Reshaping a nanobody against EutQ

The target is the ethanolamine utilization protein EutQ from Pseudomonadota, or possibly one domain of it: MSVTLYRRAEVDFTLVDPAATPDGEYALARLIGVKQSATLGGGLVKFDNCSIEWTLLYDEILVVLSGRFRLRYGEQLENTVEAGPGDVLWLPNKTRLAYEGEKAELFFAVYPGNWRTLNGYPEV

The binder is a nanobody of 114 residues, and it starts as: QVQLQESGGGLVQAGGSLRLSCAASGSIIRYYQPGWYRQAPGKQREFVAISAADFNLYAGSVKGRFTISRDNAKNTVYLQMNSLEPEDTAVYYCNVRNPVDSYWGQGTQVTVSA

The two are predicted to dock like this:
Amino acid sequence: MSVTLYRRAEVDFTLVDPAATPDGEYALARLIGVKQSATLGGGLVKFDNCSIEWTLLYDEILVVLSGRFRLRYGEQLENTVEAGPGDVLWLPNKTRLAYEGEKAELFFAVYPGNWRTLNGYPEV
Amino acid sequence: QVQLQESGGGLVQAGGSLRLSCAASGSIIRYYQPGWYRQAPGKQREFVAISAADFNLYAGSVKGRFTISRDNAKNTVYLQMNSLEPEDTAVYYCNVRNPVDSYWGQGTQVTVSA
Repeated sequence: MSVTLYRRAEVDFTLVDPAATPDGEYALARLIGVKQSATLGGGLVKFDNCSIEWTLLYDEILVVLSGRFRLRYGEQLENTVEAGPGDVLWLPNKTRLAYEGEKAELFFAVYPGNWRTLNGYPEV
Repeated sequence: QVQLQESGGGLVQAGGSLRLSCAASGSIIRYYQPGWYRQAPGKQREFVAISAADFNLYAGSVKGRFTISRDNAKNTVYLQMNSLEPEDTAVYYCNVRNPVDSYWGQGTQVTVSA
């Protein structure tokens, strides 16, 4: 295993569920997965004019790189935090949330990176 | 495409019980976080319960009275509702989601009479 540089200009994003975001974008570039790391997962993600609900199965760190990011969280998604470039968010495991944004791009890291395997989901 | 079909709703007296079922097409429940949501007339839809892989979450208003469970072999999610109260009256919706997609059922009516 050696140091790897992921140049931003060469990163390919995959649209996630484009039928559910016809007027927006939810796209993911998974750079560090189970082939690269025994512990961490990470990559880049875009949110634009969308609201993606999820309950975490991992700890997550987000860094806003561009655009405007909004996180709703809590039992009924009753809490809101907004973040801009350079801001860092800590999202603990089991948080119920919704990811939202206006042309937002973020770095994400998750622990454990093999959370899909640990929870019976297929790896991607 | 995932299709969800709820069943088991109906009219029940306060203090009674109902069990809701949500059958999914295909063998997909294993790959999703299934959940139950409800909407009373004039109110926003609210979270009721989610079954994650090794833990469940409940809204505070139903904790201790409702139990979510799943049967991956039958591709079905259940909501056992005990000690029902008139405030539980709502249309109950099944949902399955993962980070990439989400699907909703058509809903089933639960009415709890005093």

The site combines target strands carrying Tyr26, Glu53, Trp54, Thr55, Lys94 and Arg96, helical residues including Trp115 and Asn119, and loops carrying Val16, Asp17, Leu57, Glu75 and Tyr121. All three of the nanobody's binding loops, CDR1, CDR2 and CDR3, meet this surface, as does part of its framework. Numbering runs sequentially along each chain and follows no antibody scheme.

Every structure and every shift in binding described here is a computed prediction, not a measurement. Each variant is built from the best design so far, the incumbent, and compared with it.

We begin in CDR2, with glycine in place of Ala53. This is predicted to improve binding, and the variant becomes the incumbent. The alanine rested against the target's Asn119, whereas the glycine only grazes that residue and the target's Leu57. Meanwhile the binder's Ala52 settles against the target's Thr55. Losing a methyl group and gaining backbone freedom may let the loop seat itself better.

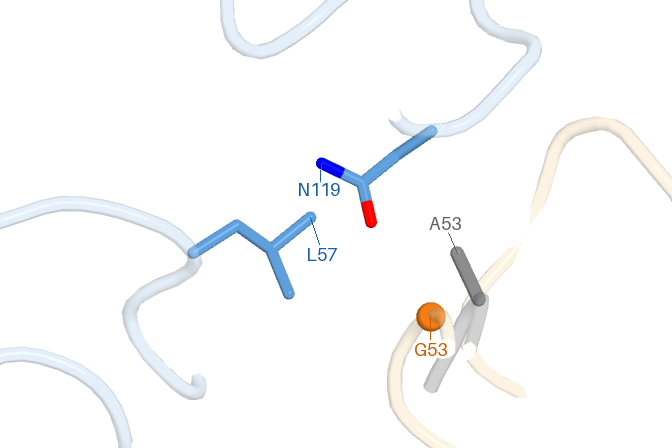
Glycine in place of Ala53 beside the target's Leu57 and Asn119, with the old side chain gray, the new one orange and target residues blue. Dashes in these pictures mark polar contacts in a single prediction; the text counts only contacts that most of the models share.

The next variant makes four changes in CDR2: methionine in place of Ala52, leucine in place of Gly53, histidine in place of Phe55 and threonine in place of Leu57. It underperforms badly in silico and is dropped. In the incumbent, the binder's Phe55 lies against the target's Thr55, Leu57 and Lys94. The variant cannot be placed reliably on the target, so we have no new contacts to read. Crowding at binder positions 52 and 53 is plausible, as is a poorer fit for the more polar histidine, but the changes cannot be separated.

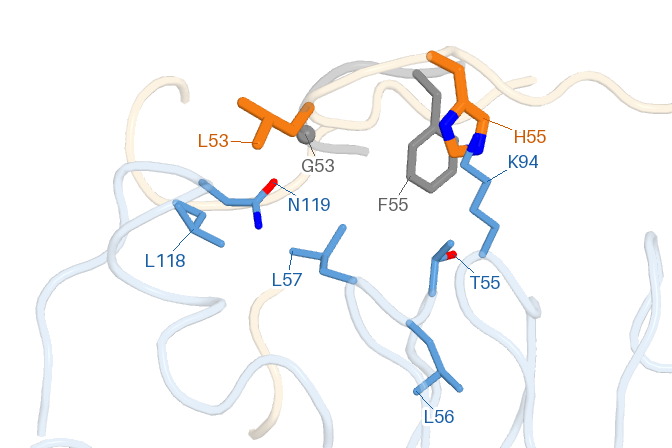
Histidine in place of Phe55 and leucine in place of Gly53, laid onto the earlier design's pose near the target's Thr55, Leu57, Lys94 and Asn119.

Now take phenylalanine in place of the binder's Leu57, on its own. It is predicted to impair binding severely, and the leucine stays. That leucine only skims the target's Thr55, Lys94 and Arg96, yet the variant has no dependable bound structure. A rigid ring may not fit here, though such light contacts do little to explain the size of the loss.

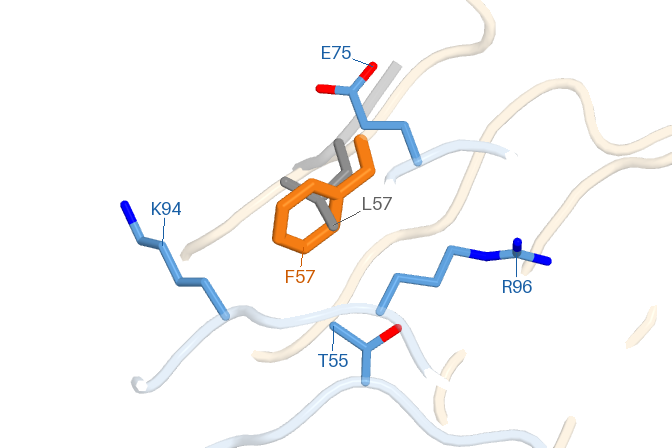
Phenylalanine in place of the binder's Leu57, with the target's Thr55, Glu75, Lys94 and Arg96.

Glycine in place of Asp54 in CDR2 comes together with leucine in place of Pro99 in CDR3. The pair is superior by the score, and both changes are carried forward. The aspartate hardly reached the target's Asn119, but the glycine makes a backbone hydrogen bond to it. The leucine lies against the target's Trp54 and Trp115, as the proline did, and its backbone hydrogen-bonds to the target's Tyr26, a bond also seen with proline in the starting design. Glycine may ease the backbone's approach, and leucine may cover the aromatic rings better. Either could account for the gain.

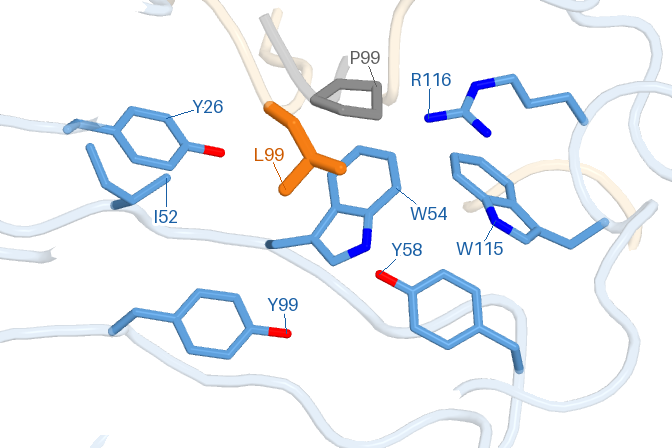
Leucine in place of Pro99, among target residues including Tyr26, Trp54 and Trp115.

Next come glutamine in place of Arg30, histidine in place of Tyr31 and methionine in place of Gln33, all in CDR1, with threonine in place of Arg97 in CDR3. Predicted binding diminishes sharply, and the incumbent stands. No trustworthy complex emerges, but we can see what is given up. The binder's Tyr31 leaned on the target's Pro122, its Gln33 hydrogen-bonded to the backbone of the target's Thr55, and its Arg97 formed a salt bridge with the target's Glu53. Methionine is poorly suited to that hydrogen bond and threonine has no charge, so both are suspects.

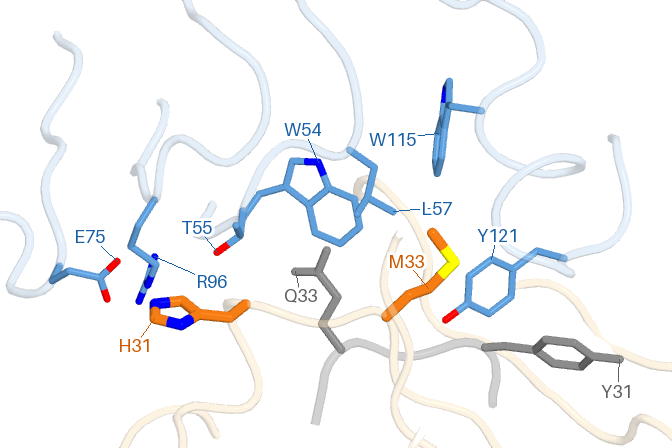
Methionine in place of Gln33 and histidine in place of Tyr31, near target residues including Trp54, Thr55 and Tyr121.

Back in CDR2, we have isoleucine in place of Ala52. This variant is far inferior by the score and is set aside. The isoleucine keeps alanine's contact with the target's Thr55 and adds the target's Leu57. But the binder's Phe55 loses both of those partners, and its Gly54 loses the hydrogen bond to the target's Asn119. The binder's Asp101 also ends up near the like-charged Asp17 of the target. The branched side chain seems to win its own contact by displacing the rest of the loop.

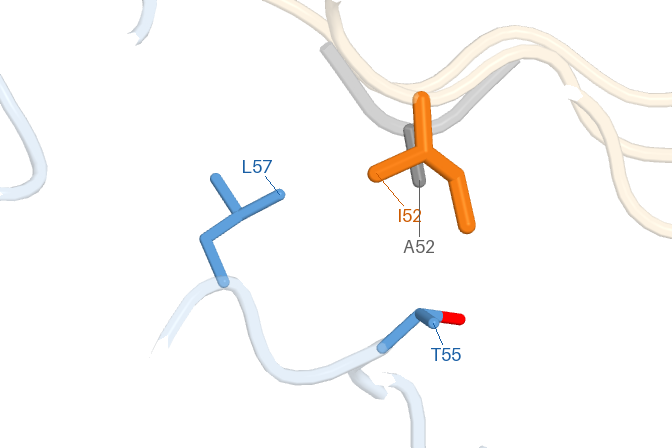
Isoleucine in place of Ala52, with the target's Thr55 and Leu57.

With glycine in place of Val100 in CDR3, predicted binding is essentially unchanged, so the valine remains. Its hydrophobic contact with the target's Val16 gives way to glancing contacts with the target's Val16, Asp17, Ala20 and Tyr26, and the binder's Asp101 moves close to the target's Asp17. Apparently the valine contact is worth little, or a more flexible loop makes up for it.

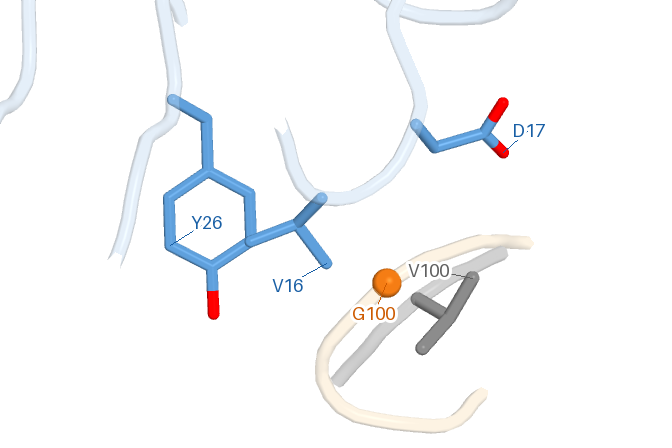
Glycine in place of Val100, with the target's Val16, Asp17 and Tyr26.

Phenylalanine in place of the binder's Leu57 then returns, on the current incumbent. It underperforms heavily in silico and is again discarded. The leucine just brushes the target's Thr55 and Lys94, and the variant has no credible placement. The contacts still offer no clear cause, but the intolerance now holds in two backgrounds.

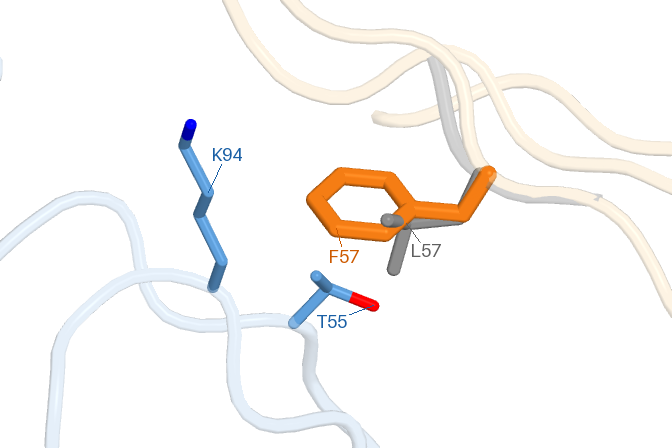
Phenylalanine in place of the binder's Leu57, with the target's Thr55 and Lys94.

Consider glycine in place of Asp101 in CDR3. The variant is about level by the score and is not adopted. Both residues make only faint contact with the target's Asp17. Removing a negative charge near another might be expected to help, but in this loop any repulsion appears to be small.

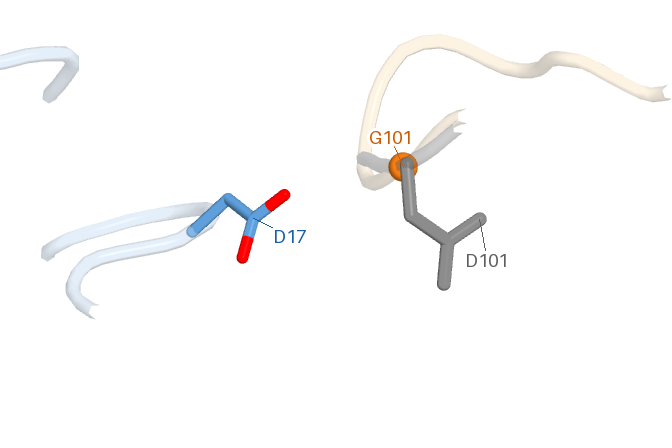
Glycine in place of Asp101, with the target's Asp17.

Histidine in place of Arg97, together with tyrosine in place of Asn98, is predicted to diminish binding, and neither is kept. Histidine is shorter than arginine and mostly uncharged at neutral pH, and the salt bridge to the target's Glu53 disappears. The tyrosine trades light contact with the target's Glu53 and Trp54 for light contact with its Asp17. The binder's Val100 gains the target's Tyr26 and Ile52 as neighbours, but its Leu99 loses the hydrogen bond to that tyrosine. The missing salt bridge is a likely cost, though it is not isolated.

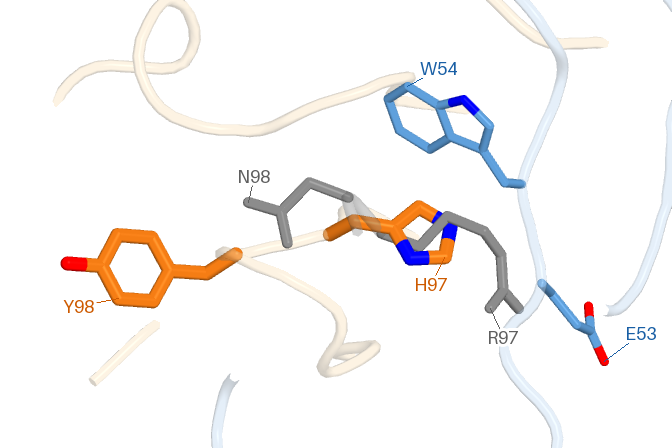
Histidine in place of Arg97 and tyrosine in place of Asn98, with the target's Glu53 and Trp54.

Alanine in place of Gly53 restores the starting residue. This is inferior by the score, so glycine is retained. The alanine presses on the target's Asn119 again, while the binder's Gly54 loses its hydrogen bond to that residue and its Ala52 leaves the target's Thr55. This mirrors the opening variant and suggests that even a methyl group here holds the neighbouring residues away.

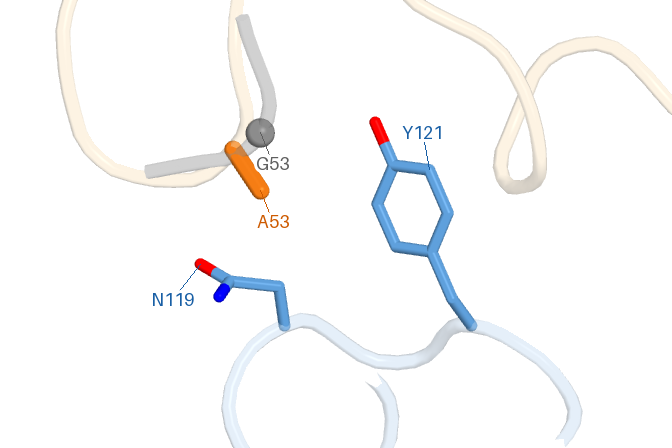
Alanine in place of Gly53, with the target's Asn119 and Tyr121.

Glycine in place of Asn98 is predicted to impair binding, and the incumbent is unchanged. Neither residue does more than graze the target's Trp54. The binder's Tyr31 gains contact with the target's Tyr121, and its Arg97 with the target's Trp54, but its Leu99 loses the hydrogen bond to the target's Tyr26. A side chain at position 98 may matter chiefly for holding CDR3 in shape.

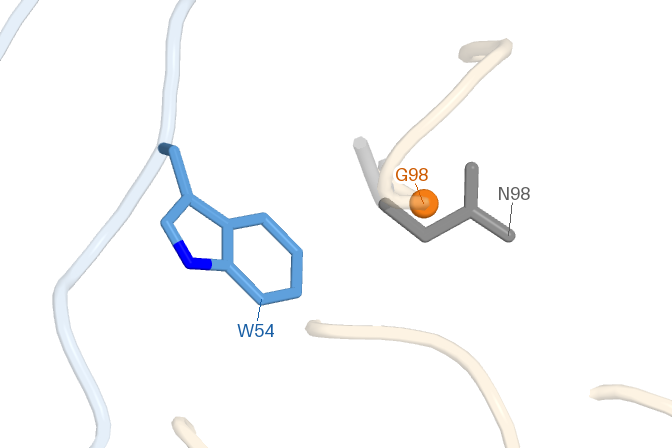
Glycine in place of Asn98, with the target's Trp54.

Leucine in place of Ile29 in CDR1, paired with glycine in place of Val100, performs much like the incumbent in silico and is not taken up. Neither residue at position 29 touches the target consistently, and the glycine again loosens contact with the target's Val16. The binder's Ala52 backbone and Arg70 gain hydrogen bonds to the target's Tyr121. However, its Gln33 no longer rests against the target's Thr55, and its Asp101 again nears the target's Asp17. Gains and losses may simply cancel.

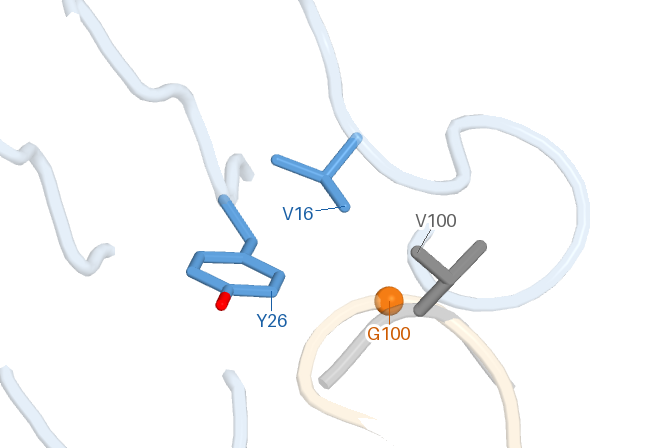
Glycine in place of Val100, with the target's Val16 and Tyr26.

Another variant combines phenylalanine in place of Arg30, threonine in place of Asn56, glycine in place of Val100 and serine in place of Asp101. It is predicted to boost binding and becomes the incumbent, with all four changes. The arginine skirted the target's Gly120 and Tyr121, the phenylalanine skirts its Pro122, and binder position 56 has no lasting contact either way. The clearest difference is that the serine hydrogen-bonds to the target's Asp17. Glycine at 100 has twice brought position 101 near that aspartate, where a hydroxyl should suit better than another carboxylate. That is an attractive explanation, but no variant tests the pair alone.

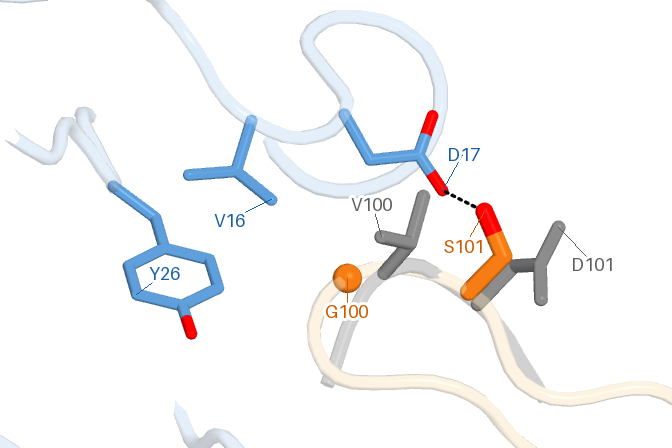
Glycine in place of Val100 and serine in place of Asp101, with the target's Val16, Asp17 and Tyr26.

With lysine in place of Arg97 and threonine in place of Asn98, the predicted binding holds about steady, and the incumbent stays. Lysine preserves the salt bridge to the target's Glu53, and threonine grazes the target's Trp54 as asparagine did. The binder's Tyr31 adds a backbone hydrogen bond to the target's Tyr121. Position 97 seems to need a long, positive side chain more than arginine in particular.

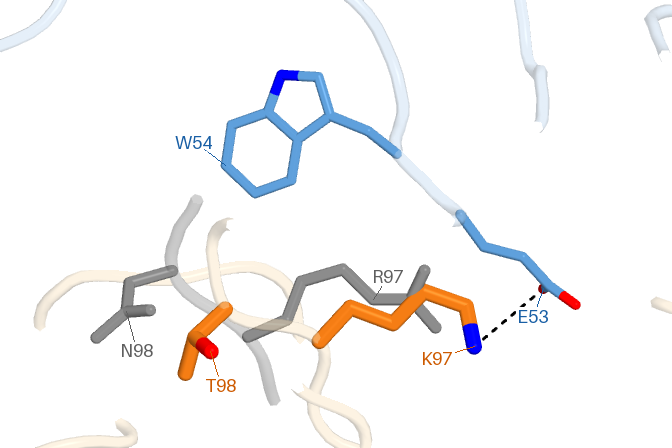
Lysine in place of Arg97 and threonine in place of Asn98, with the target's Glu53 and Trp54.

Next we have leucine in place of Phe30, glycine in place of Ala52, histidine in place of Leu57 and proline in place of Leu99. The set underperforms by a wide margin in silico and is left behind. The proline still meets the target's Trp54 and Trp115, and the other three positions make only marginal contacts before and after, with the histidine shifting toward the target's Glu75 and Arg96. These contacts do not explain so large a drop, although a ring at binder position 57 has been costly before.

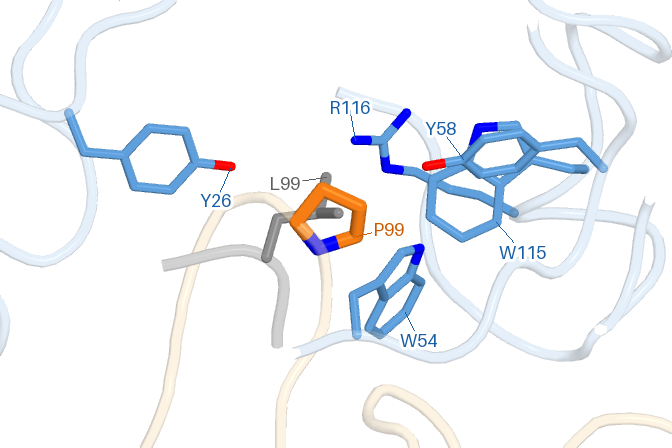
Proline in place of Leu99, among target residues including Tyr26, Trp54 and Trp115.

Now take aspartate in place of Gly53, aspartate in place of Arg97, tyrosine in place of Leu99 and asparagine in place of Ser101. These are predicted to impair binding greatly, and none is carried forward. The bound arrangement is too uncertain to read. In the incumbent, the binder's Gly53 makes a backbone hydrogen bond to the target's Tyr121, and even alanine was unfavourable at that position. Aspartate at 97 would swap the salt bridge with the target's Glu53 for like charges. The other changes could also disturb the contacts with the target's tryptophans and Asp17.

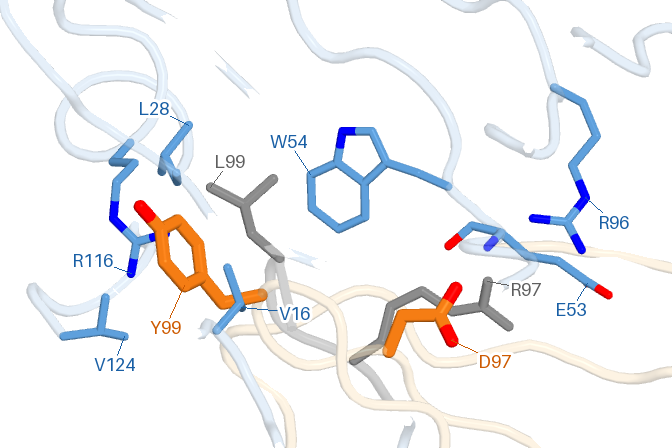
Tyrosine in place of Leu99 and aspartate in place of Arg97, near target residues including Glu53, Trp54 and Arg116.

The best design overall carries Phe30, Gly53, Gly54, Thr56, Leu99, Gly100 and Ser101. It is far superior to the start by the score, and its interface is modelled with confidence. Its sequence is: QVQLQESGGGLVQAGGSLRLSCAASGSIIFYYQPGWYRQAPGKQREFVAISAGGFTLYAGSVKGRFTISRDNAKNTVYLQMNSLEPEDTAVYYCNVRNLGSSYWGQGTQVTVSA

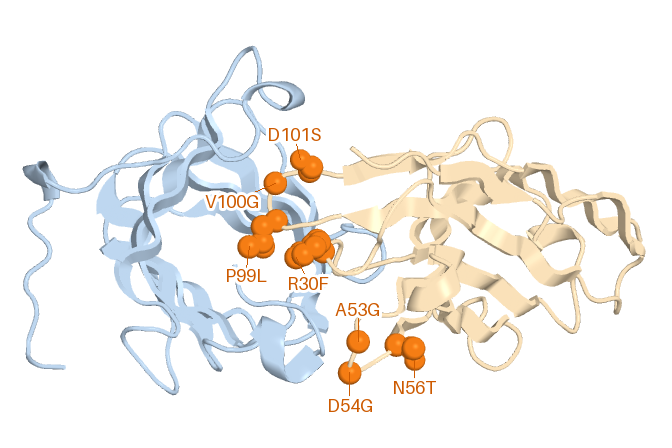
The whole final complex, with the target pale blue, the binder pale orange and side chains that differ from the start as orange spheres.

So what does EutQ want from a binder? In CDR3, the predictions favor a long positive side chain at 97, arginine or lysine, for the target's Glu53, and a nonpolar one such as leucine at 99 for its Trp54 and Trp115. The best design adds glycine at 100 and a serine at 101 that hydrogen-bonds to the target's Asp17. In CDR2 they favor compactness: alanine at 52, and glycines at 53 and 54 whose backbone reaches the target's Tyr121 and Asn119, with Phe55 against the target's Leu57 and Lys94.

The binder's Gln33 holds its hydrogen bond to the target's Thr55, while its Ile29 and Tyr32 meet the target's Pro122 and Tyr121. Its Phe47, Ala59 and Gly60 gather around the target's Glu75, though none of these six was varied alone. The predictions argue against bulk at binder positions 52 and 53, a ring at 57, glycine at 98 and, less directly, loss of the positive charge at 97. Above all, they favor side chains that leave room for their neighbours' contacts.